# Mutational Analysis of a Nanobody Against a Phosphoglycerate Mutase

The target is a 2,3-bisphosphoglycerate-dependent phosphoglycerate mutase from Rhodobacterales, or possibly one domain of it. The site is a largely helical surface with adjoining loops, and the binder is a 119-residue nanobody. All structures and outcomes here are computed rather than measured, and real binding may differ.

Target sequence: MKRLILMRHAKSDWSGASLNDHDRSLNARGRSSAHALGDWLRQEGLIPDEVLCSSATRTRETLTLLALPEGIETSFARKLYLASMDEILVQLQRAQGDTVLVLGHNPGIGMCADAIVTAPPDHPQFMAYPTGATLVADFEIDDWSAVGWHRGKSAHFVVPREL

Starting binder: EVQLVESGGGVVQPGRSLRLSCAASGFTISTSLMSWVRQAPGKGLEWIGDIVGEGYTDYNPSLKSLVTISRDDSTNTLYLQMNSLRAEDTAIYYCAKLELKRGKYVELWGKGTLVTVSS

The predicted pose of the binder on its target:
Amino acid sequence: MKRLILMRHAKSDWSGASLNDHDRSLNARGRSSAHALGDWLRQEGLIPDEVLCSSATRTRETLTLLALPEGIETSFARKLYLASMDEILVQLQRAQGDTVLVLGHNPGIGMCADAIVTAPPDHPQFMAYPTGATLVADFEIDDWSAVGWHRGKSAHFVVPREL
Amino acid sequence: EVQLVESGGGVVQPGRSLRLSCAASGFTISTSLMSWVRQAPGKGLEWIGDIVGEGYTDYNPSLKSLVTISRDDSTNTLYLQMNSLRAEDTAIYYCAKLELKRGKYVELWGKGTLVTVSS
């Protein structure tokens, strides 16, 4: 059994001093949201043993503010920065952990969430996949190389407002 | 009662260092998202940085080389170390507890402490 946690970065700064999109930081609400998401992961027993994180500042800051335990195998990949749903799947297929957190961006991450599950969660914001949206899906596979579309069973879907 | 009380402000010469403190009561800082924020005269709020979890920090990129945030969990106290102070660092410095609680963004602020950088 394998578990995917598919998270869109928290709310970022729209008017910050960043010179480019890749380096835009989270805003105050995004920081609060990321911390609350971390608390939720701990409360629900959803601590990943591997993290695949986009190289962007906002995804890195989201990860930091989740405050996960030290020692989790973590990679920061430019290929996940604004990645399509297909590229997200390719990166996931290379994962080694049992519970993998993928931190990325819309529209690719929301499209990935919708396509990877057998049925969408009954949640009004699932299709929008707003900042901080998090899907937890379970797969009856032994290795991530076998992960494919329409195979995940949705276990949780949350947005920061609900926490 | 939840309170945040900043201290350590004052007049300091350019190029010097200063350490601010924020005493927290009514909650545990080690399990909270804590931030430092400043407001220069006539300006808006400027985010300095955060501390969370096991001591993970994140900083405003423009200030990262000049500041360090730490905390002492045994005294429930947050610290801001500022180095190589400049006149533009003159501001009221606030500590804040940031949270999202049942759909509401809650910010709890201290009263602030004034730092004046002047020759």

Numbering is sequential along each chain and follows no antibody scheme. Initially, the binder's Leu33, Trp47, Asp50 and Asp58 gather around target Arg31. The binder's CDR2 loop also covers the target's stretch from Glu61 to Glu70, while CDR3 spans the helix bearing target Ser32 and the C-terminal residues.

1. The first design carries Leu100Gln, replacing a CDR3 leucine that rests against target Ser32, Ser33, Ala36 and Pro160. With the binder so modified, its predicted affinity falls. No reliable bound arrangement emerges, so lost nonpolar packing in this background is only a possible cause.

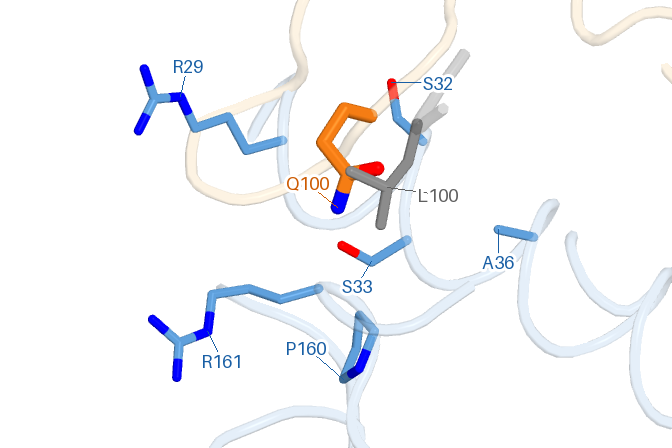
Leu100Gln overlaid on the earlier pose near target Ser32, Ser33, Ala36 and Pro160, with the old side chain gray, the new one orange and target residues blue. Throughout, dashed lines are the polar contacts of just the one model drawn; a bond that most other predictions lack is treated as absent in the text.

2. Arg102Glu reverses the charge of a CDR3 residue whose backbone hydrogen-bonds to that of target Leu163. When it is put into the starting binder, modelled affinity drops. The complex is uncertain, and a backbone contact does not explain why the side chain matters.

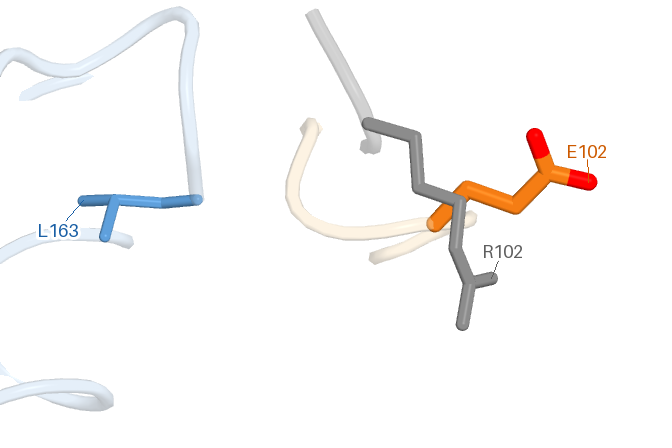
Arg102Glu overlaid on the earlier pose beside target Leu163.

3. Tyr56Ser shortens a CDR2 residue that lies against target Ala67 and Glu70 and hydrogen-bonds to the Leu68 backbone. There is reason to expect weaker binding than at the start. The variant cannot be placed reliably, but serine is probably too short to make the tyrosine's contacts.

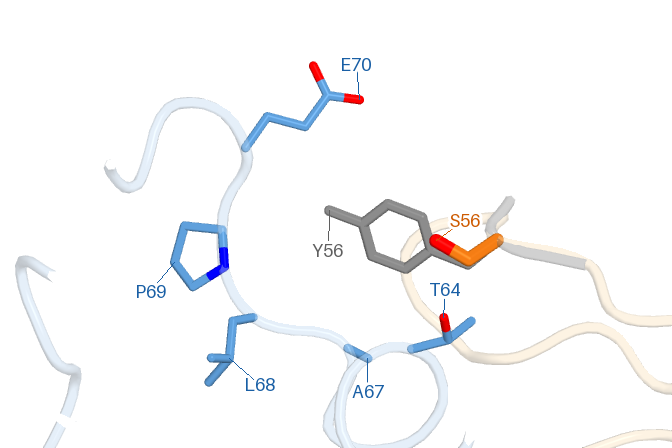
Tyr56Ser overlaid on the earlier pose near target Ala67, Leu68 and Glu70.

4. Arg102Trp places a large aromatic group on the residue that pairs with the backbone of target Leu163. This variant gives a predicted loss of affinity against the start. Its binding geometry is unresolved, and the earlier contact offers no clear reason.

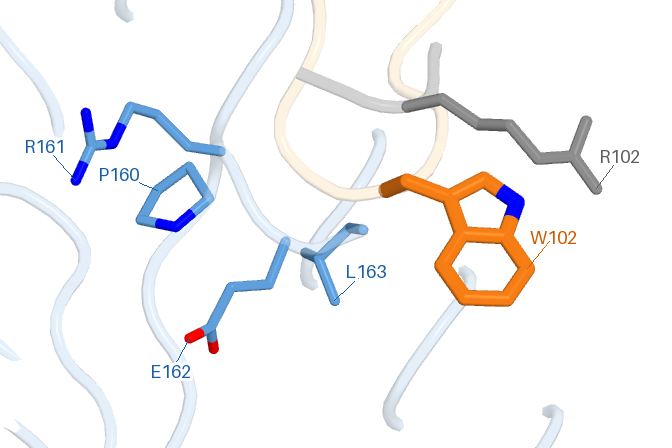
Arg102Trp overlaid on the earlier pose near target Pro160 to Leu163.

5. Asp58His removes a CDR2 aspartate that forms a salt bridge with target Arg31 but also presses against the like-charged Glu61. Following this mutation, computed binding is reduced. No dependable complex results; histidine may forfeit the salt bridge without fitting well enough to compensate.

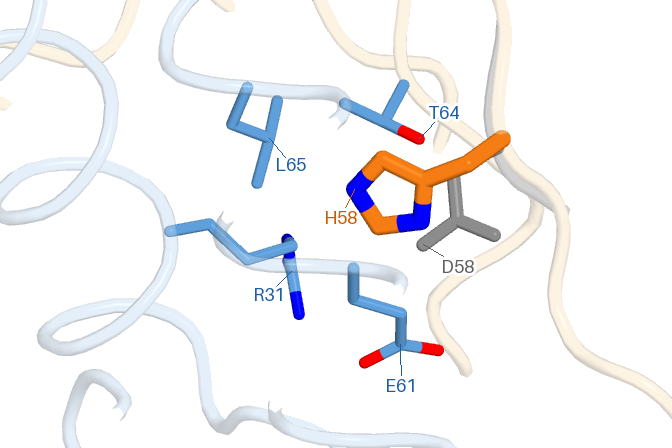
Asp58His with target Arg31, Glu61, Thr64 and Leu65.

6. Lys101Phe exchanges a CDR3 lysine that only grazes target Leu163. Through this change the binder's expected affinity declines, and the starting design remains the running best. The variant's placement is doubtful, and so marginal a contact does not account for the loss.

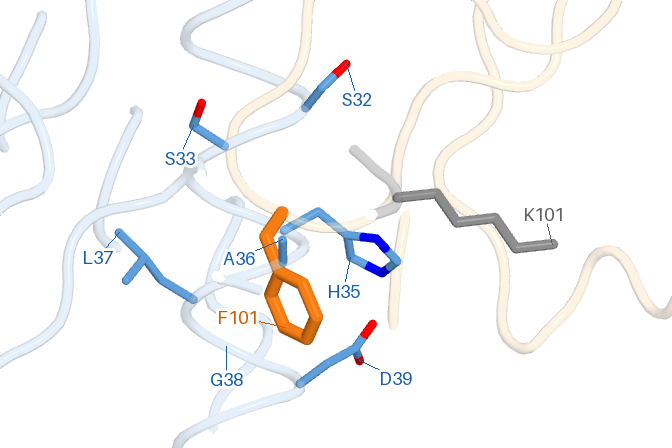
Lys101Phe overlaid on the earlier pose with target Ser32, Ser33 and His35 to Asp39.

7. Asp58Val substitutes a small, branched hydrophobic residue for the aspartate next to target Arg31 and Glu61. With valine in the binder, predicted affinity rises, and this design becomes the running best. Val58 nestles against target Glu61, Thr64 and Leu65, while binder Tyr105 gains contact with target Ala28 and loses its hydrogen bond to Ser33. Better packing and relief of charge repulsion plausibly outweigh the lost salt bridge.

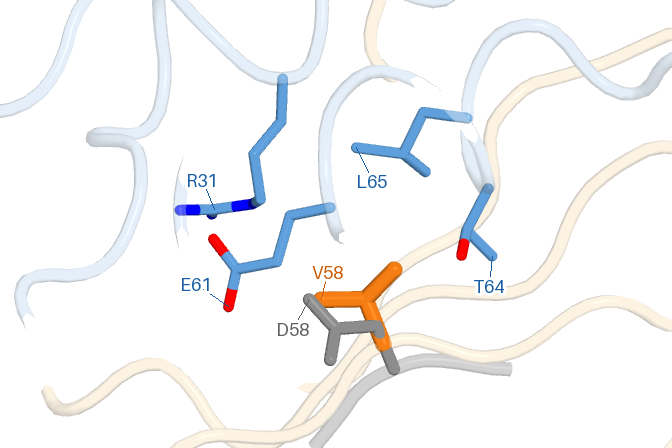
Asp58Val with target Arg31, Glu61, Thr64 and Leu65.

8. Tyr56Lys and Tyr105Lys are added together to the Val58 design. There, Tyr56 touches target Thr64 and Ala67 and bonds to the Leu68 backbone, while Tyr105 covers target Ala28, Arg29 and Ser32. The pair is expected to make binding far weaker, and yields no trustworthy complex. Lost aromatic packing may contribute, although neither mutation can be blamed separately.

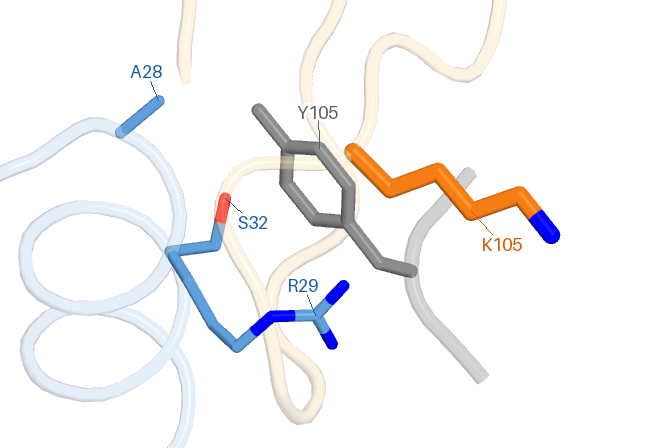
Tyr105Lys overlaid on the earlier pose near target Ala28, Arg29 and Ser32.

9. Ser32Leu enlarges the binder's own Ser32, a CDR1 residue that just brushes target His35. The variant shows a large predicted loss against the running best. Its contacts cannot be assigned with confidence, but there may be too little room for leucine.

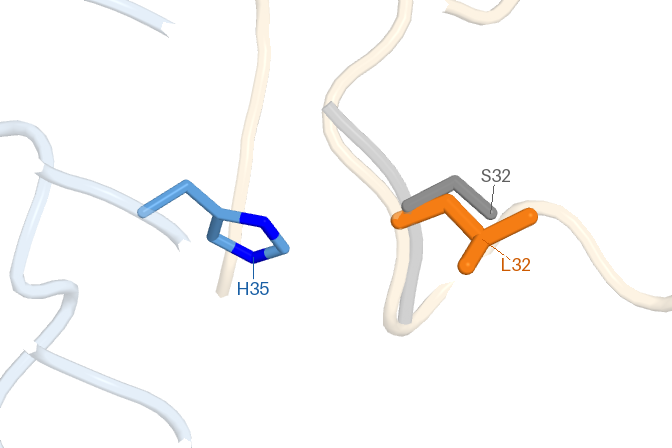
Binder mutation Ser32Leu beside target His35.

10. Val58Lys and Leu100Tyr alter two patches: the valine meets target Glu61, Thr64 and Leu65, and the leucine meets target Ser32, Ser33, Ala36 and Pro160. After both mutations, modelled binding is greatly reduced, with no settled orientation. Lysine might be repelled by target Arg31, or tyrosine might crowd the helix, but the effects are not separable.

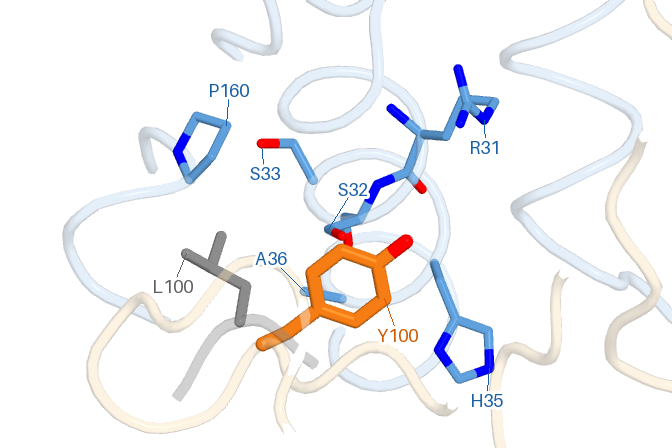
Leu100Tyr overlaid on the earlier pose near target Ser32, Ser33, Ala36 and Pro160.

11. Leu33Asn puts a polar amide in place of the CDR1 leucine lying against target Arg31, Ser32 and His35. Modified in this way, the binder falls far below the running best in predicted affinity. The structure is uncertain, though asparagine probably cannot supply the same nonpolar surface at the centre of the site.

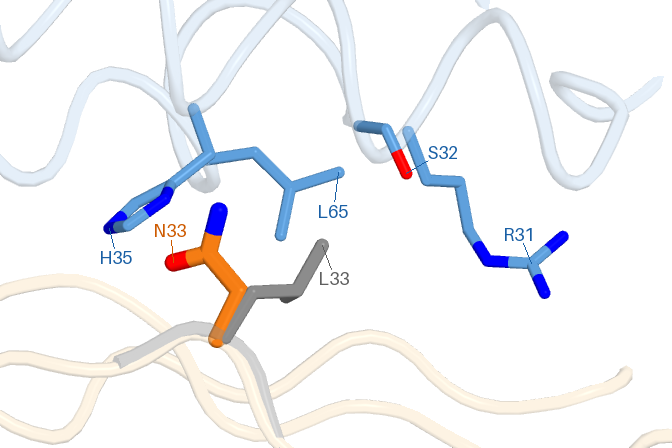
Leu33Asn overlaid on the earlier pose near target Arg31, Ser32, His35 and Leu65.

12. Tyr56Ser recurs, now alongside Val58, removing the tyrosine that contacts target Thr64, Ala67 and the Leu68 backbone. When serine enters this binder, computed affinity drops sharply. Again no credible complex forms, consistent with a need for the ring's reach and surface.

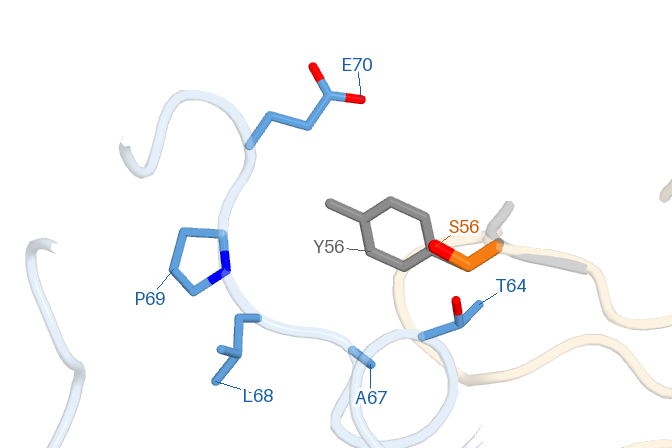
Tyr56Ser overlaid on the earlier pose near target Thr64 and Ala67 to Glu70.

13. Tyr56Thr replaces the same tyrosine, beside target Thr64, Ala67 and Leu68, with a branched alcohol. There are grounds to expect much weaker binding than for the running best. The new contacts are undetermined, but serine and threonine together suggest that a hydroxyl on a short side chain is insufficient.

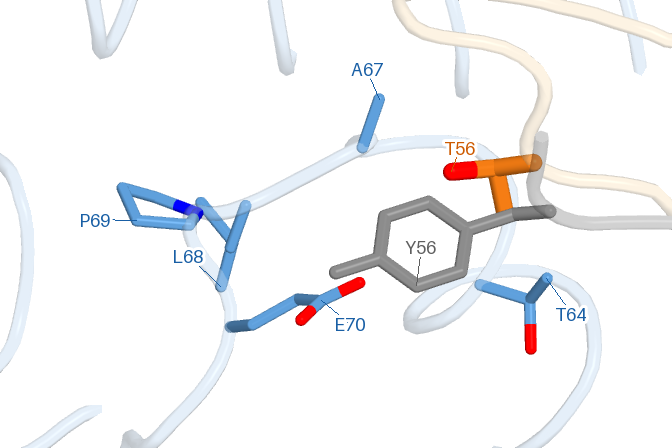
Tyr56Thr with target Thr64 and Ala67 to Glu70.

14. Asp50Glu lengthens the CDR2 acid that forms a salt bridge with target Arg31. The result is a large loss of predicted affinity, leaving the Val58 design as the running best. No bound geometry is well supported; since the charge is conserved, the exact position of the carboxylate probably matters.

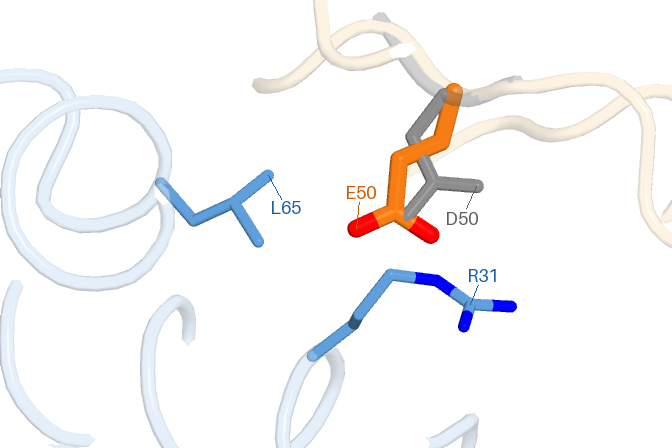
Asp50Glu with target Arg31 and Leu65.

15. Leu100Gln and Arg102Glu are combined in the Val58 design, where the leucine touches target Ser32, Ser33, Ala36 and Pro160 and the arginine pairs with the Leu163 backbone. Following these mutations, predicted binding is enhanced, and both are carried forward. Gln100 retains contact with target Ala36 and hydrogen-bonds to Ser33, to the Pro160 backbone and, through its own backbone, to Ser32. Glu102 keeps the backbone bond to target Leu163, and binder Glu99 and Gly103 add backbone hydrogen bonds to target Ser32 and Leu163, respectively. This polar network may explain the gain. Each mutation alone is unfavourable in the starting design, so the reversal could reflect their pairing, the presence of Val58, or both.

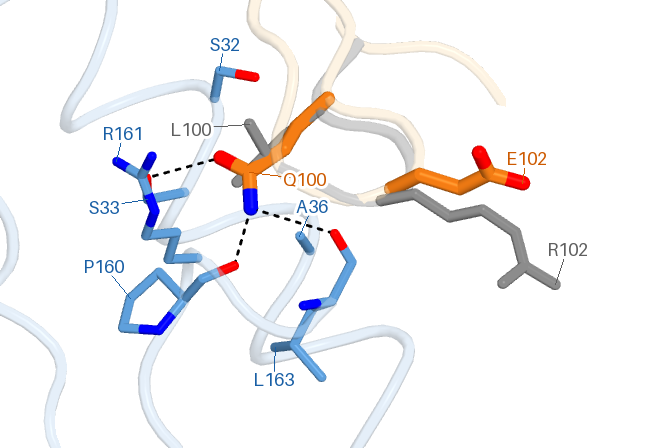
Leu100Gln and Arg102Glu with target Ser32, Ser33, Ala36, Pro160, Arg161 and Leu163.

16. Tyr105Leu removes the CDR3 ring that covers target Ala28, Arg29 and Ser32. Through this mutation the binder's modelled affinity rises, giving a new running best. Leu105 touches only target Ala28, but binder Val52 gains contact with target Ala67, and Tyr56 bonds to the target's Glu70 backbone. The backbone bonds from binder Glu99 and Gln100 to target Ser32, and from Glu102 to target Leu163, disappear. A small shift favouring CDR2 is possible, although these mixed changes do not clearly explain the gain.

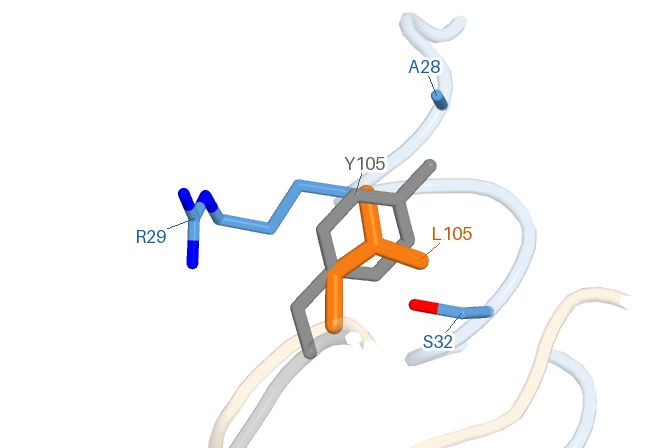
Tyr105Leu with target Ala28, Arg29 and Ser32.

17. Glu54Tyr replaces a CDR2 glutamate that sits close to the like-charged target Glu70. When tyrosine is introduced into the running best, predicted affinity increases, and the mutation is kept. Tyr54 lies along target Ala67, Leu68, Pro69 and Glu70. Binder Gln100 also gains a hydrogen bond to the target's Ser33 backbone, and Glu102 recovers its bond to target Leu163. The likely benefit is the exchange of repulsion for broad packing against the loop.

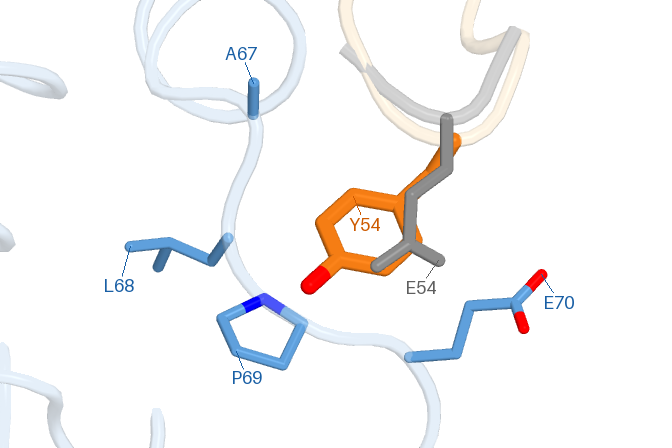
Glu54Tyr with target Ala67, Leu68, Pro69 and Glu70.

The best design overall carries Glu54Tyr, Asp58Val, Leu100Gln, Arg102Glu and Tyr105Leu. It is predicted to bind far better than the starting nanobody, and its interface is modelled with confidence.

Final binder: EVQLVESGGGVVQPGRSLRLSCAASGFTISTSLMSWVRQAPGKGLEWIGDIVGYGYTVYNPSLKSLVTISRDDSTNTLYLQMNSLRAEDTAIYYCAKLEQKEGKLVELWGKGTLVTVSS

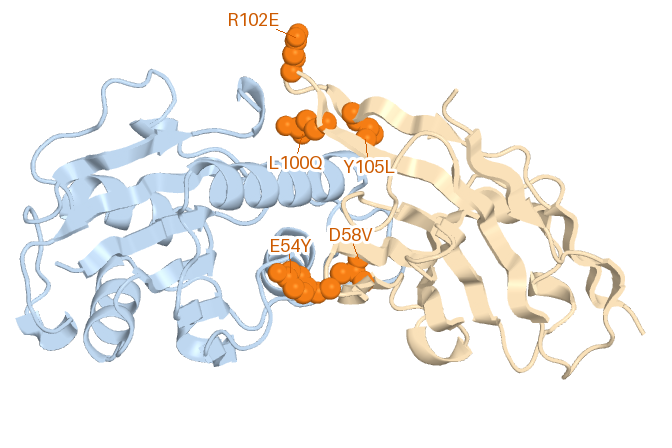
The final complex, with the target pale blue, the binder pale orange and side chains that differ from the start as orange spheres.

Around target Arg31, the predictions favour a binder with a short acid at position 50 and nonpolar support from Leu33, alongside the unvaried Trp47 and Val52. Near target Glu61 and Glu70 they prefer uncharged packing to further acids: a compact hydrophobic residue at binder position 58 and tyrosines at 54 and 56. In CDR3 they favour leucine over tyrosine at 105, and a hydrogen-bonding glutamine at 100, though the latter is supported only together with Glu102 and Val58. Binder positions 102 and 103 hold target Leu163 through their backbones.

The predictions disfavour short polar residues at binder position 56, a longer acid at 50, asparagine at 33 and histidine at 58. They also count against leucine at 32, phenylalanine at 101 and tryptophan at 102, which suggests that a side chain making little contact is not necessarily free to change.